# Fitting a helical minibinder to a bacterial integrase

How can a small protein cover a greasy surface while satisfying the charges around it? This site on a bacterial site-specific integrase poses that problem, with aromatic and leucine side chains lying among histidines and arginines. Nonpolar groups need close packing, while polar groups need water or a partner.

Target sequence: MLEHYFAKPETVDQIRELWVGEPIEQYVIWLAGQGYAARTVHRLVPIIRRFGEIAWDLGARNLNDLPAYVEPFIEIWMKEHKRRSTKKSRRSSVCRDLKSTVERFLKIVVPEYTGNSKQRRQPFSYHAPAFFSYLRNERGLSEISLARYFLHLRRLEKYLAKESLRKVVAENEEDIV

Starting binder: MKKEFREFLEKYFDELKEAGGFNDEEMKARGKSILELFKDVLRFHGSEESEEYIDVLDEKLNE

Computed backbone of the complex, before any changes:
């Protein structure tokens, strides 16, 4: 999939060799599956490459470490790209765009990431604890498909939790006879 | 609750369509896959309270 967006074989190889290379390719496949334009892919991938490099230099060693490095990444990026006088409103916009870019990536490739620590488990882990194993092992779904399904299922779980079904879920937490 | 769940599904699919820039045919195929996924997870546990939600999902699949 990376070959569809990056003409140089060296660029594709360099991306795949990064410690976040596989997550980046997963994200690109997700973007393509959602129909995002090639121009969006070209803009986002370099930012995410730099995020992974900075996070590694600061001590990240697995994907679950990455959320802690969003703010340090933005701080370092802004220092590296501070050139001439830049308007305050322009800096705020750049920070928001960087944060949004990186957080969207994390939401796709770090299954437990929600932008806060409240929702760290797979959706329906309480009601249907083996569902993702079922999808993987009996339905034969790829990890990229499972990551996409994670997002849809998280949205459904959030809706059901707000409805009266939340009371049923809470009661089942203690004991299912 | 069926009316509210129908509204949730429509809102969610509208959000997905706009975020992805999908045409109607692309969104219909994507929506079908999502509706089947939601049925699968609800049936996997087998809760009786899920039946009303599954009915709505079946209605959407048959449209």
């Amino acid at each position: 999939m990376l070959e569809h967006y990056f003409a140089k074989p060296e660029t594709v190889d360099q991306i795949r060799e990064l410690w976040v290379g596989e997550p980046i390719e997963q994200y690109v496949i997700w973007l393509a599956g959602q129909g995002y334009a090639a121009r969006t892919v070209h803009r986002l991938v370099p930012i995410i490459r730099r995020f992974g490099e900075i996070a590694w230099d600061l001590g990240a060693r697995n994907l679950n470490d990455l959320p802690a490095y969003v703010e340090p990444f933005i701080e370092i990026w802004m220092k590296e790209h501070k050139r001439r006088s830049t308007k305050k409103s322009r800096r705020s916009s750049v920070c928001r765009d960087l944060k949004s870019t990186v957080e969207r990536f994390l939401k796709i490739v770090v299954p437990e990431y929600t932008g806060n620590s409240k929702q760290r488990r797979q959706p329906f882990s309480y009601h249907a604890p083996a569902f993702f194993s079922y999808l993987r092992n009996e339905r034969g779904l790829s990890e990229i498909s499972l990551a996409r399904y994670f997002l849809h299922l998280r949205r459904l779980e959030k809706y059901l939790a707000k409805e009266s079904l939340r009371k049923v879920v809470a009661e089942n937490e203690e004991d299912i006879v | 609750m069926k009316k509210e769940f129908r509204e949730f599904l429509e809102k969610y699919f509208d959000e997905l369509k706009e975020a992805g820039g999908f045409n109607d045919e692309e969104m219909k195929a994507r929506g079908k896959s999502i509706l089947e996924l939601f049925k699968d997870v609800l049936r996997f546990h087998g809760s009786e309270e899920s039946e009303e939600y599954i009915d709505v999902l079946d209605e959407k699949l048959n449209e």

All structures and outcomes here come from computer prediction, with nothing measured at the bench. The binder has three helices and 63 residues. Every mutation is in the binder, and every residue numbered above 100 belongs to the target.

Initially, helix 1 lays Phe5, Phe8 and Tyr12 along the target's His152-to-Tyr159 stretch. Helix 2 runs from the target's Tyr149 across Phe131 to His127, and helix 3 rests Tyr53 on Leu160. Each variant is compared with the baseline, the best design so far.

## 1. Positions 40, 41 and 44

With aspartate 40 to glutamate, valine 41 to leucine and phenylalanine 44 to methionine, the binder is predicted to bind much as before. Glu40 keeps the salt bridge to Arg139 and adds a hydrogen bond to Tyr134. Leu41 retains valine's partners, while Met44 loses Ala130 and Tyr134. Gains and losses may cancel, and the baseline stays.

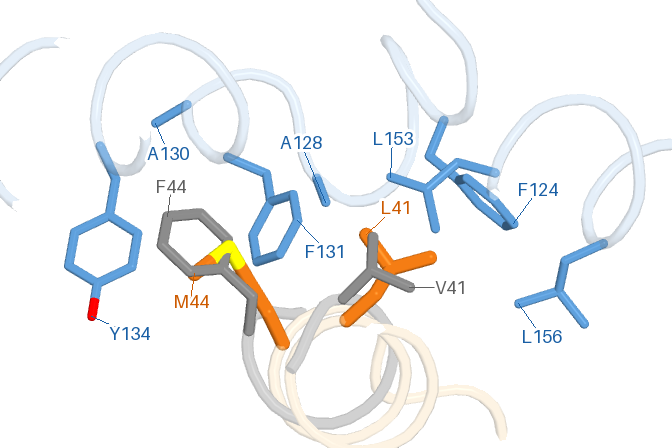
Valine 41 to leucine and phenylalanine 44 to methionine near Phe124 and Phe131, with old side chains gray, new ones orange and target residues blue. These views use one predicted model apiece and draw its polar contacts as dashes; the discussion ignores those that don't recur across predictions.

## 2. Positions 4, 22 and 37

Mutating glutamate 4 to leucine, phenylalanine 22 to glutamine and leucine 37 to phenylalanine greatly weakens predicted affinity. No reliable pose emerges. Leu37 sits against Phe131, Tyr149 and Leu153, where a ring may be too bulky. Phe22, in a loop, has no steady target contact but might support the fold.

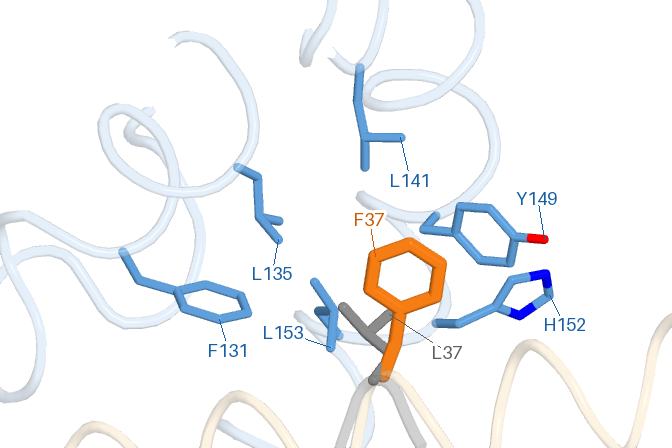
Leucine 37 to phenylalanine near Phe131, Tyr149 and Leu153.

## 3. Positions 5, 33 and 45

Next come phenylalanine 5 to lysine, serine 33 to leucine and histidine 45 to threonine. Computed binding declines steeply, leaving the pose uncertain. Lysine brings charge where Phe5 covers Leu156 and Tyr159, and leucine cannot reproduce Ser33's hydrogen bond to Tyr149. Threonine may also fall short of His45's partner, His127.

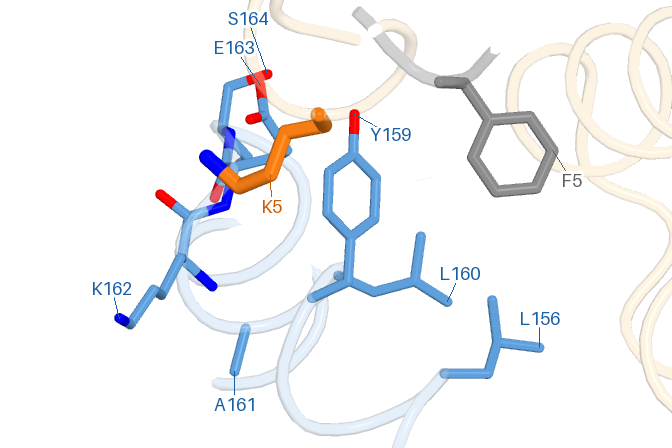
Phenylalanine 5 to lysine, overlaid on the baseline pose near Leu156 and Tyr159.

## 4. Positions 5, 8 and 44

With phenylalanine 5 to leucine, phenylalanine 8 to tryptophan and phenylalanine 44 to tyrosine, expected binding is about the same. Leu5 loses Leu156 but keeps a hydrogen bond to Tyr159 that involves backbone. Trp8 still covers Arg155, Leu156 and Tyr159, and Tyr44 retains its predecessor's partners. Ring-for-ring swaps seem tolerated here, but none is carried forward.

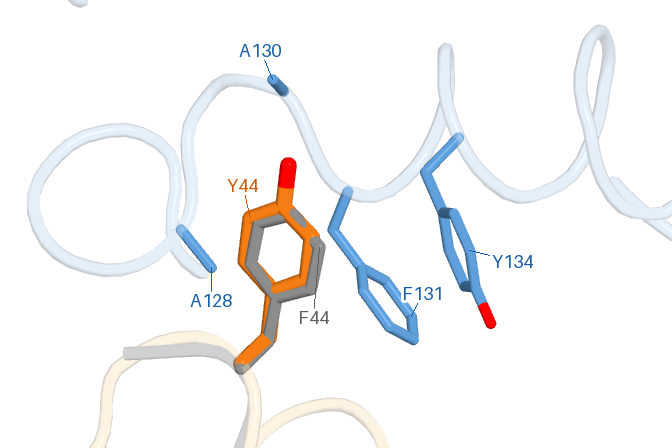
Phenylalanine 44 to tyrosine near Phe131 and Tyr134, with the old binder overlaid on the new pose.

## 5. Positions 5, 33 and 37

Changing phenylalanine 5 to methionine, serine 33 to glutamate and leucine 37 to tyrosine sharply lowers predicted affinity. The binder cannot be placed with confidence. Both rings tried at 37 accompany this result, suggesting crowding beside Phe131 and Tyr149, though the other mutations could contribute.

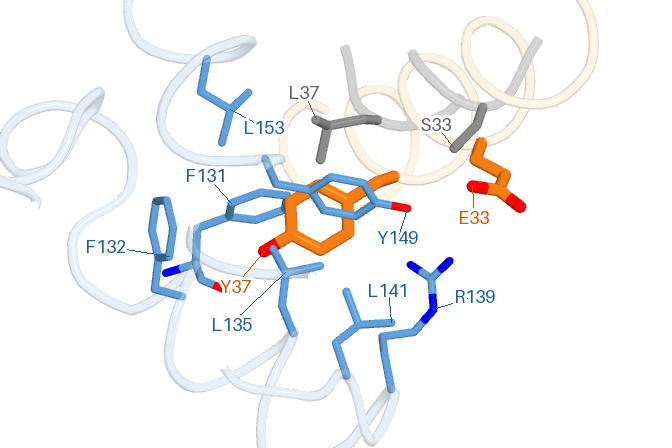
Leucine 37 to tyrosine and serine 33 to glutamate, overlaid on the baseline pose near Phe131 and Tyr149.

## 6. Positions 4, 37 and 40

This variant carries glutamate 4 to arginine, leucine 37 to alanine and aspartate 40 to serine. Computed binding shows little change. Arg4 turns a like-charge encounter with Glu163 into a salt bridge, although it approaches the positive Arg166. Ala37 keeps only Tyr149, Ser40 forfeits the Arg139 bridge, and Tyr12 stops packing against His152. The new bridge may offset these losses, and the baseline stands.

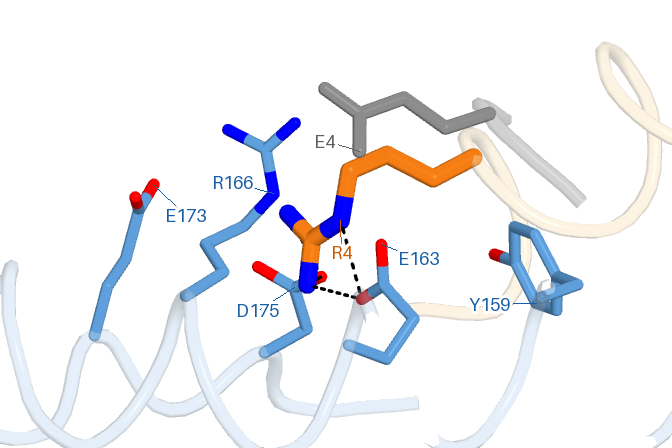
Glutamate 4 to arginine near Glu163 and Arg166.

## 7. Positions 4, 45 and 53

With glutamate 4 to lysine, histidine 45 to glutamine and tyrosine 53 to arginine, the binder is predicted to bind far less avidly. Its position is unresolved. Lysine should suit Glu163, so suspicion falls on the rings removed from His127 and Leu160, the latter a poor partner for arginine's charge.

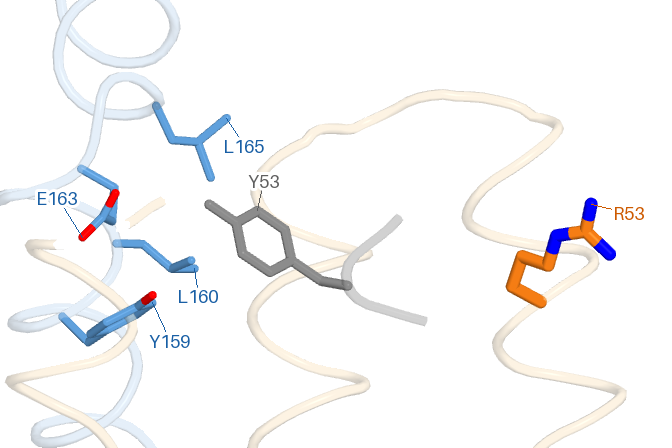
Tyrosine 53 to arginine, overlaid on the baseline pose near Leu160.

## 8. Positions 4, 8 and 44

Combining glutamate 4 to lysine, phenylalanine 8 to valine and phenylalanine 44 to methionine greatly reduces modelled affinity. No dependable complex results. Met44 is tolerated in variant 1, which points toward Val8, probably too short to span Arg155, Leu156 and Tyr159. Lys4 cannot be ruled out.

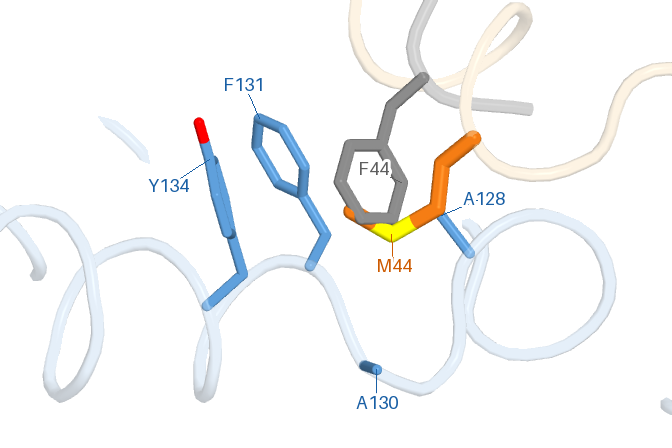
Phenylalanine 44 to methionine near Phe131 and Tyr134.

## 9. Positions 33, 35 and 44

Here the mutations are serine 33 to glutamate, leucine 35 to methionine and phenylalanine 44 to methionine. Predicted binding improves. Glu33 keeps the hydrogen bond to Tyr149, packs against it and adds a salt bridge to Arg148. That arginine also lies near the binder's Arg30, so a negative charge plausibly helps.

Met44 preserves packing against Ala128, Ala130, Phe131 and Tyr134, while position 35 still makes no steady contact. Glu33 is the likeliest contributor, though it is not tested alone. All three mutations enter the baseline.

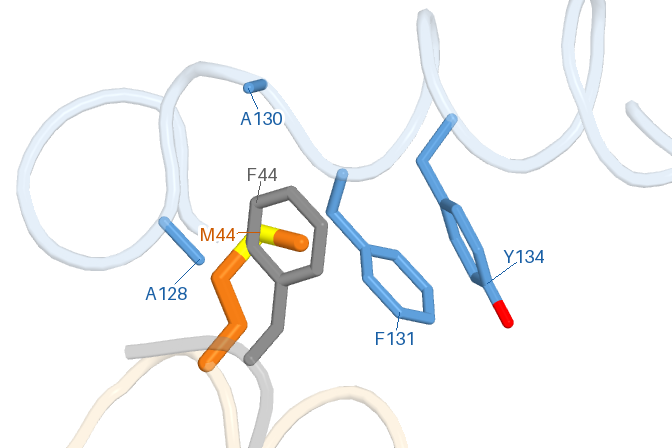
Phenylalanine 44 to methionine near Ala128, Ala130, Phe131 and Tyr134.

## 10. Positions 4, 5 and 38

With glutamate 4 to alanine, phenylalanine 5 to leucine and phenylalanine 38 to aspartate, expected binding is far weaker. The pose becomes unreliable. Glu4 only grazes Tyr159, and Leu5 is tolerated in variant 4. Phe38, however, lies against His152, Leu153 and Leu156, where burying a carboxylate would probably be costly.

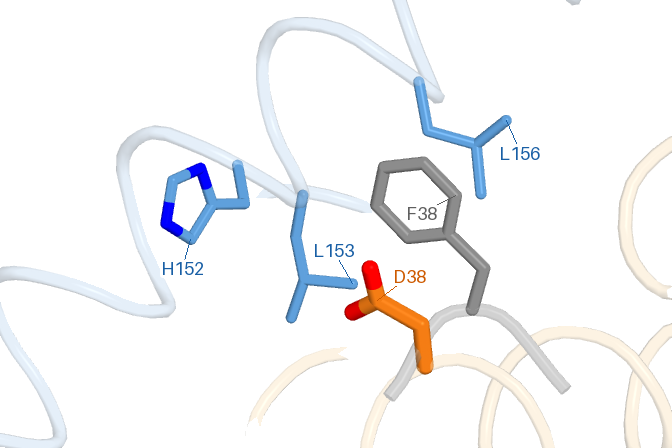
Phenylalanine 38 to aspartate, overlaid on the baseline pose near His152, Leu153 and Leu156.

## 11. Positions 16, 41 and 45

Mutating leucine 16 to isoleucine, valine 41 to leucine and histidine 45 to isoleucine improves predicted affinity. Ile45 keeps His127 and also reaches Phe124, which Leu41 continues to contact along with Phe131 and Leu153. Ile16 eases away from His152, while Leu37 gains contact with it.

Leu41 brings no net gain in variant 1, so better nonpolar coverage from Ile45, perhaps together with Leu41, is a reasonable explanation. All three are carried forward.

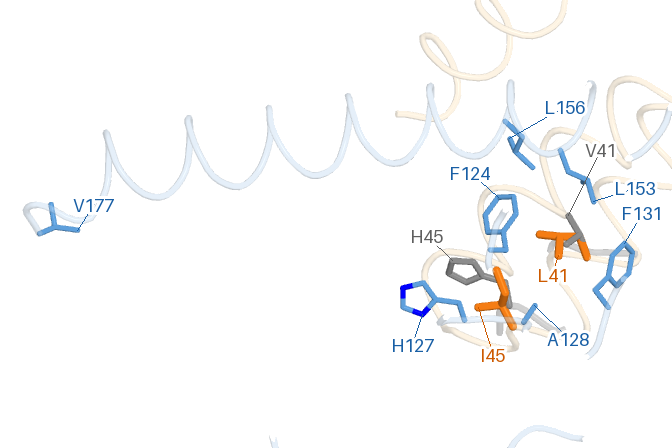
Valine 41 to leucine and histidine 45 to isoleucine near Phe124, His127 and Phe131.

## 12. Positions 4, 33 and 42

Now come glutamate 4 to glutamine, glutamate 33 to asparagine and leucine 42 to phenylalanine. Computed binding is essentially unchanged. Gln4 forms hydrogen bonds with Tyr159 and Arg166, and Phe42 reaches Leu156 and Leu160 from a position that had no steady contact. However, the shorter, neutral Asn33 abandons Arg148 and Tyr149, and Leu37 loses His152. The trade appears even, so the baseline remains.

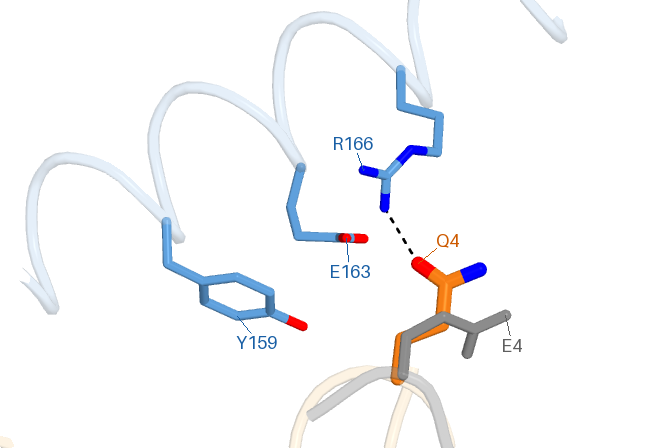
Glutamate 4 to glutamine near Tyr159 and Arg166.

## 13. Positions 1, 8 and 38

With methionine 1 to glutamate, phenylalanine 8 to leucine and phenylalanine 38 to leucine, the binder is predicted to bind much less avidly. No clear docking position remains. Met1 merely brushes Tyr159, but both phenylalanines press on Leu156. Leucine preserves their nonpolar character, so their size and flat shape may be what matters.

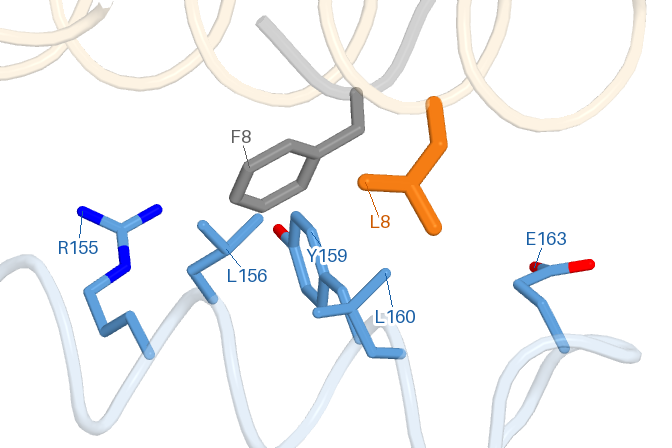
Phenylalanine 8 to leucine near Arg155, Leu156 and Tyr159.

## 14. Positions 33, 37 and 41

Changing glutamate 33 to glycine, leucine 37 to alanine and leucine 41 to arginine severely weakens modelled affinity. The binder's placement is uncertain. Glycine removes the Arg148 bridge and can destabilize a helix, while alanine offers less packing surface. Ala37 is tolerated in variant 6, so the stronger suspect is Arg41's charge among Phe124, Phe131 and Leu153.

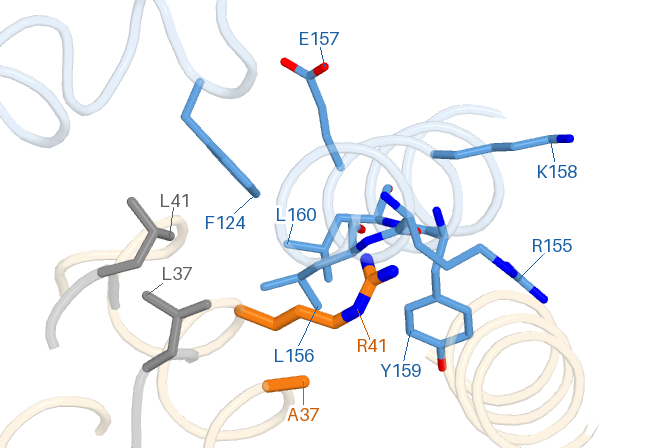
Leucine 41 to arginine and leucine 37 to alanine, overlaid on the baseline pose near Phe124 and Leu156.

## 15. Positions 1, 38 and 40

This variant combines methionine 1 to tryptophan, phenylalanine 38 to isoleucine and aspartate 40 to glutamate. Predicted binding declines. Trp1 remains marginal and Glu40 again reaches Tyr134, but Ile38 loses His152 and Leu153, keeping only Leu156.

Elsewhere, Phe5 loses Leu156, Ile45 loses Phe124, and Glu49 loses its salt bridge to Lys167. A poorer fit at 38 may loosen the whole interface.

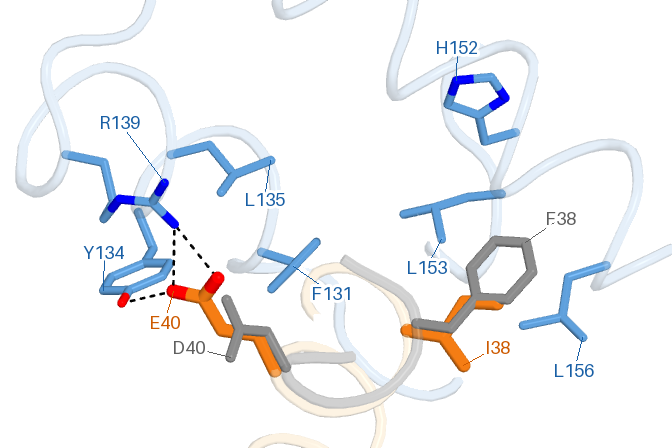
Aspartate 40 to glutamate and phenylalanine 38 to isoleucine near Tyr134, Arg139 and Leu156.

## 16. Positions 38, 40 and 49

With phenylalanine 38 to methionine, aspartate 40 to glutamate and glutamate 49 to proline, expected binding is much weaker. No trustworthy pose appears. Flexible methionine may not fill the ring's space beside Leu153, while proline removes the Lys167 bridge and could disturb helix 3. Glu40, tolerated in variant 1, is less suspect.

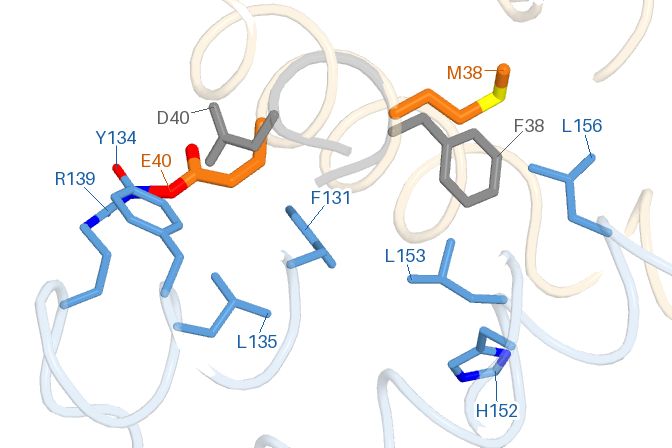
Aspartate 40 to glutamate and phenylalanine 38 to methionine near Arg139, His152 and Leu153.

## 17. Positions 8, 38 and 49

Mutating phenylalanine 8 to methionine, phenylalanine 38 to leucine and glutamate 49 to arginine greatly lowers predicted affinity. The complex is poorly defined. Two rings again leave Leu156, and the charge facing Lys167 turns positive. Either loss could contribute.

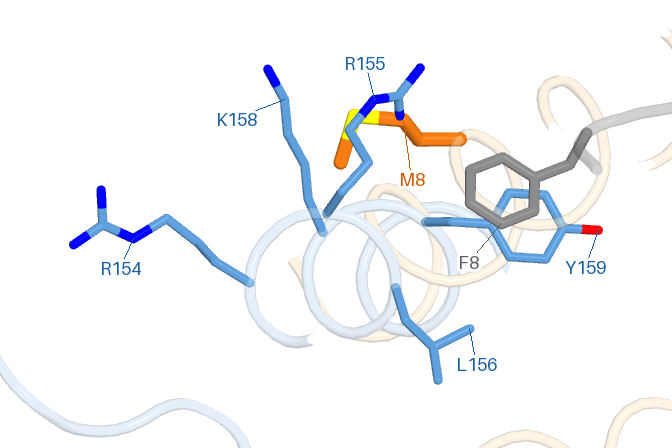
Phenylalanine 8 to methionine, overlaid on the baseline pose near Arg155, Leu156 and Tyr159.

## 18. Positions 5, 38 and 53

Next are phenylalanine 5 to valine, phenylalanine 38 to leucine and tyrosine 53 to phenylalanine. Computed binding falls sharply, with no settled pose. Phe53 keeps a ring available for Leu160, so the smaller side chains facing Leu156 are likelier causes. Every replacement of Phe38 accompanies a decline, although none is tested alone.

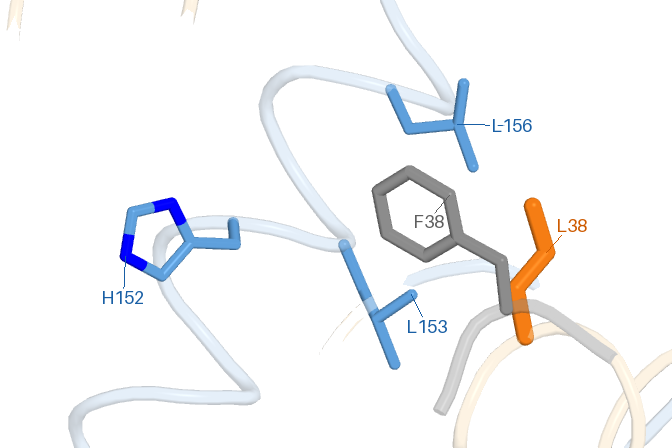
Phenylalanine 38 to leucine near His152, Leu153 and Leu156.

## 19. Positions 4, 16 and 44

With glutamate 4 to tryptophan, isoleucine 16 to valine and methionine 44 to histidine, the binder is predicted to bind about as before. Trp4 rests against Arg166, and Val16, like isoleucine, only skims His152. His44 loses Ala128 and Ala130 but keeps Phe131 and Tyr134, while Asp40 gains a hydrogen bond to Tyr134. These positions seem accommodating, and the baseline stays.

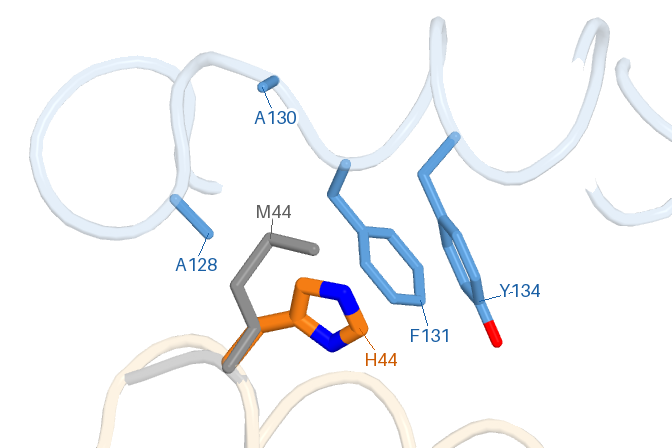
Methionine 44 to histidine near Phe131 and Tyr134.

## What this target wants from a binder

The best design is variant 11, which carries Ile16, Glu33, Met35, Leu41, Met44 and Ile45. It has a confidently modelled interface and is predicted to bind far better than the starting design.

Final binder: MKKEFREFLEKYFDEIKEAGGFNDEEMKARGKEIMELFKDLLRMIGSEESEEYIDVLDEKLNE

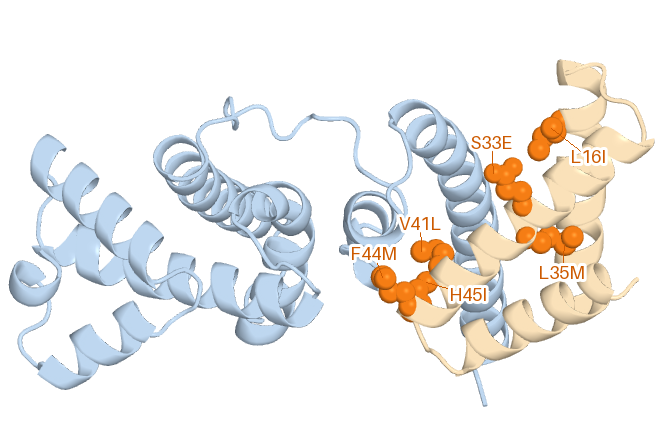
The final complex, with the target pale blue, the binder pale orange and side chains that differ from the start as orange spheres.

Because mutations come in groups, individual preferences are inferences. The predictions favor an aromatic core around the target's Leu156, with phenylalanine at binder position 38, a ring at 8 and preferably phenylalanine at 5. Tyr12 and Ile34 cover His152, and Tyr53 covers Leu160. Along helix 2, aliphatic side chains suit the target's aromatic patch: leucine at 37 and 41, and isoleucine at 45. Position 44 accepts methionine or a ring, and position 4 tolerates varied chemistry.

Around this core, the favored design pairs acids with the target's bases: Glu33 with Arg148, Asp40 with Arg139 and Glu49 with Lys167. The predictions argue against rings at 37, smaller side chains at 8 or 38, and charges at the packing positions 5, 38, 41 and 53.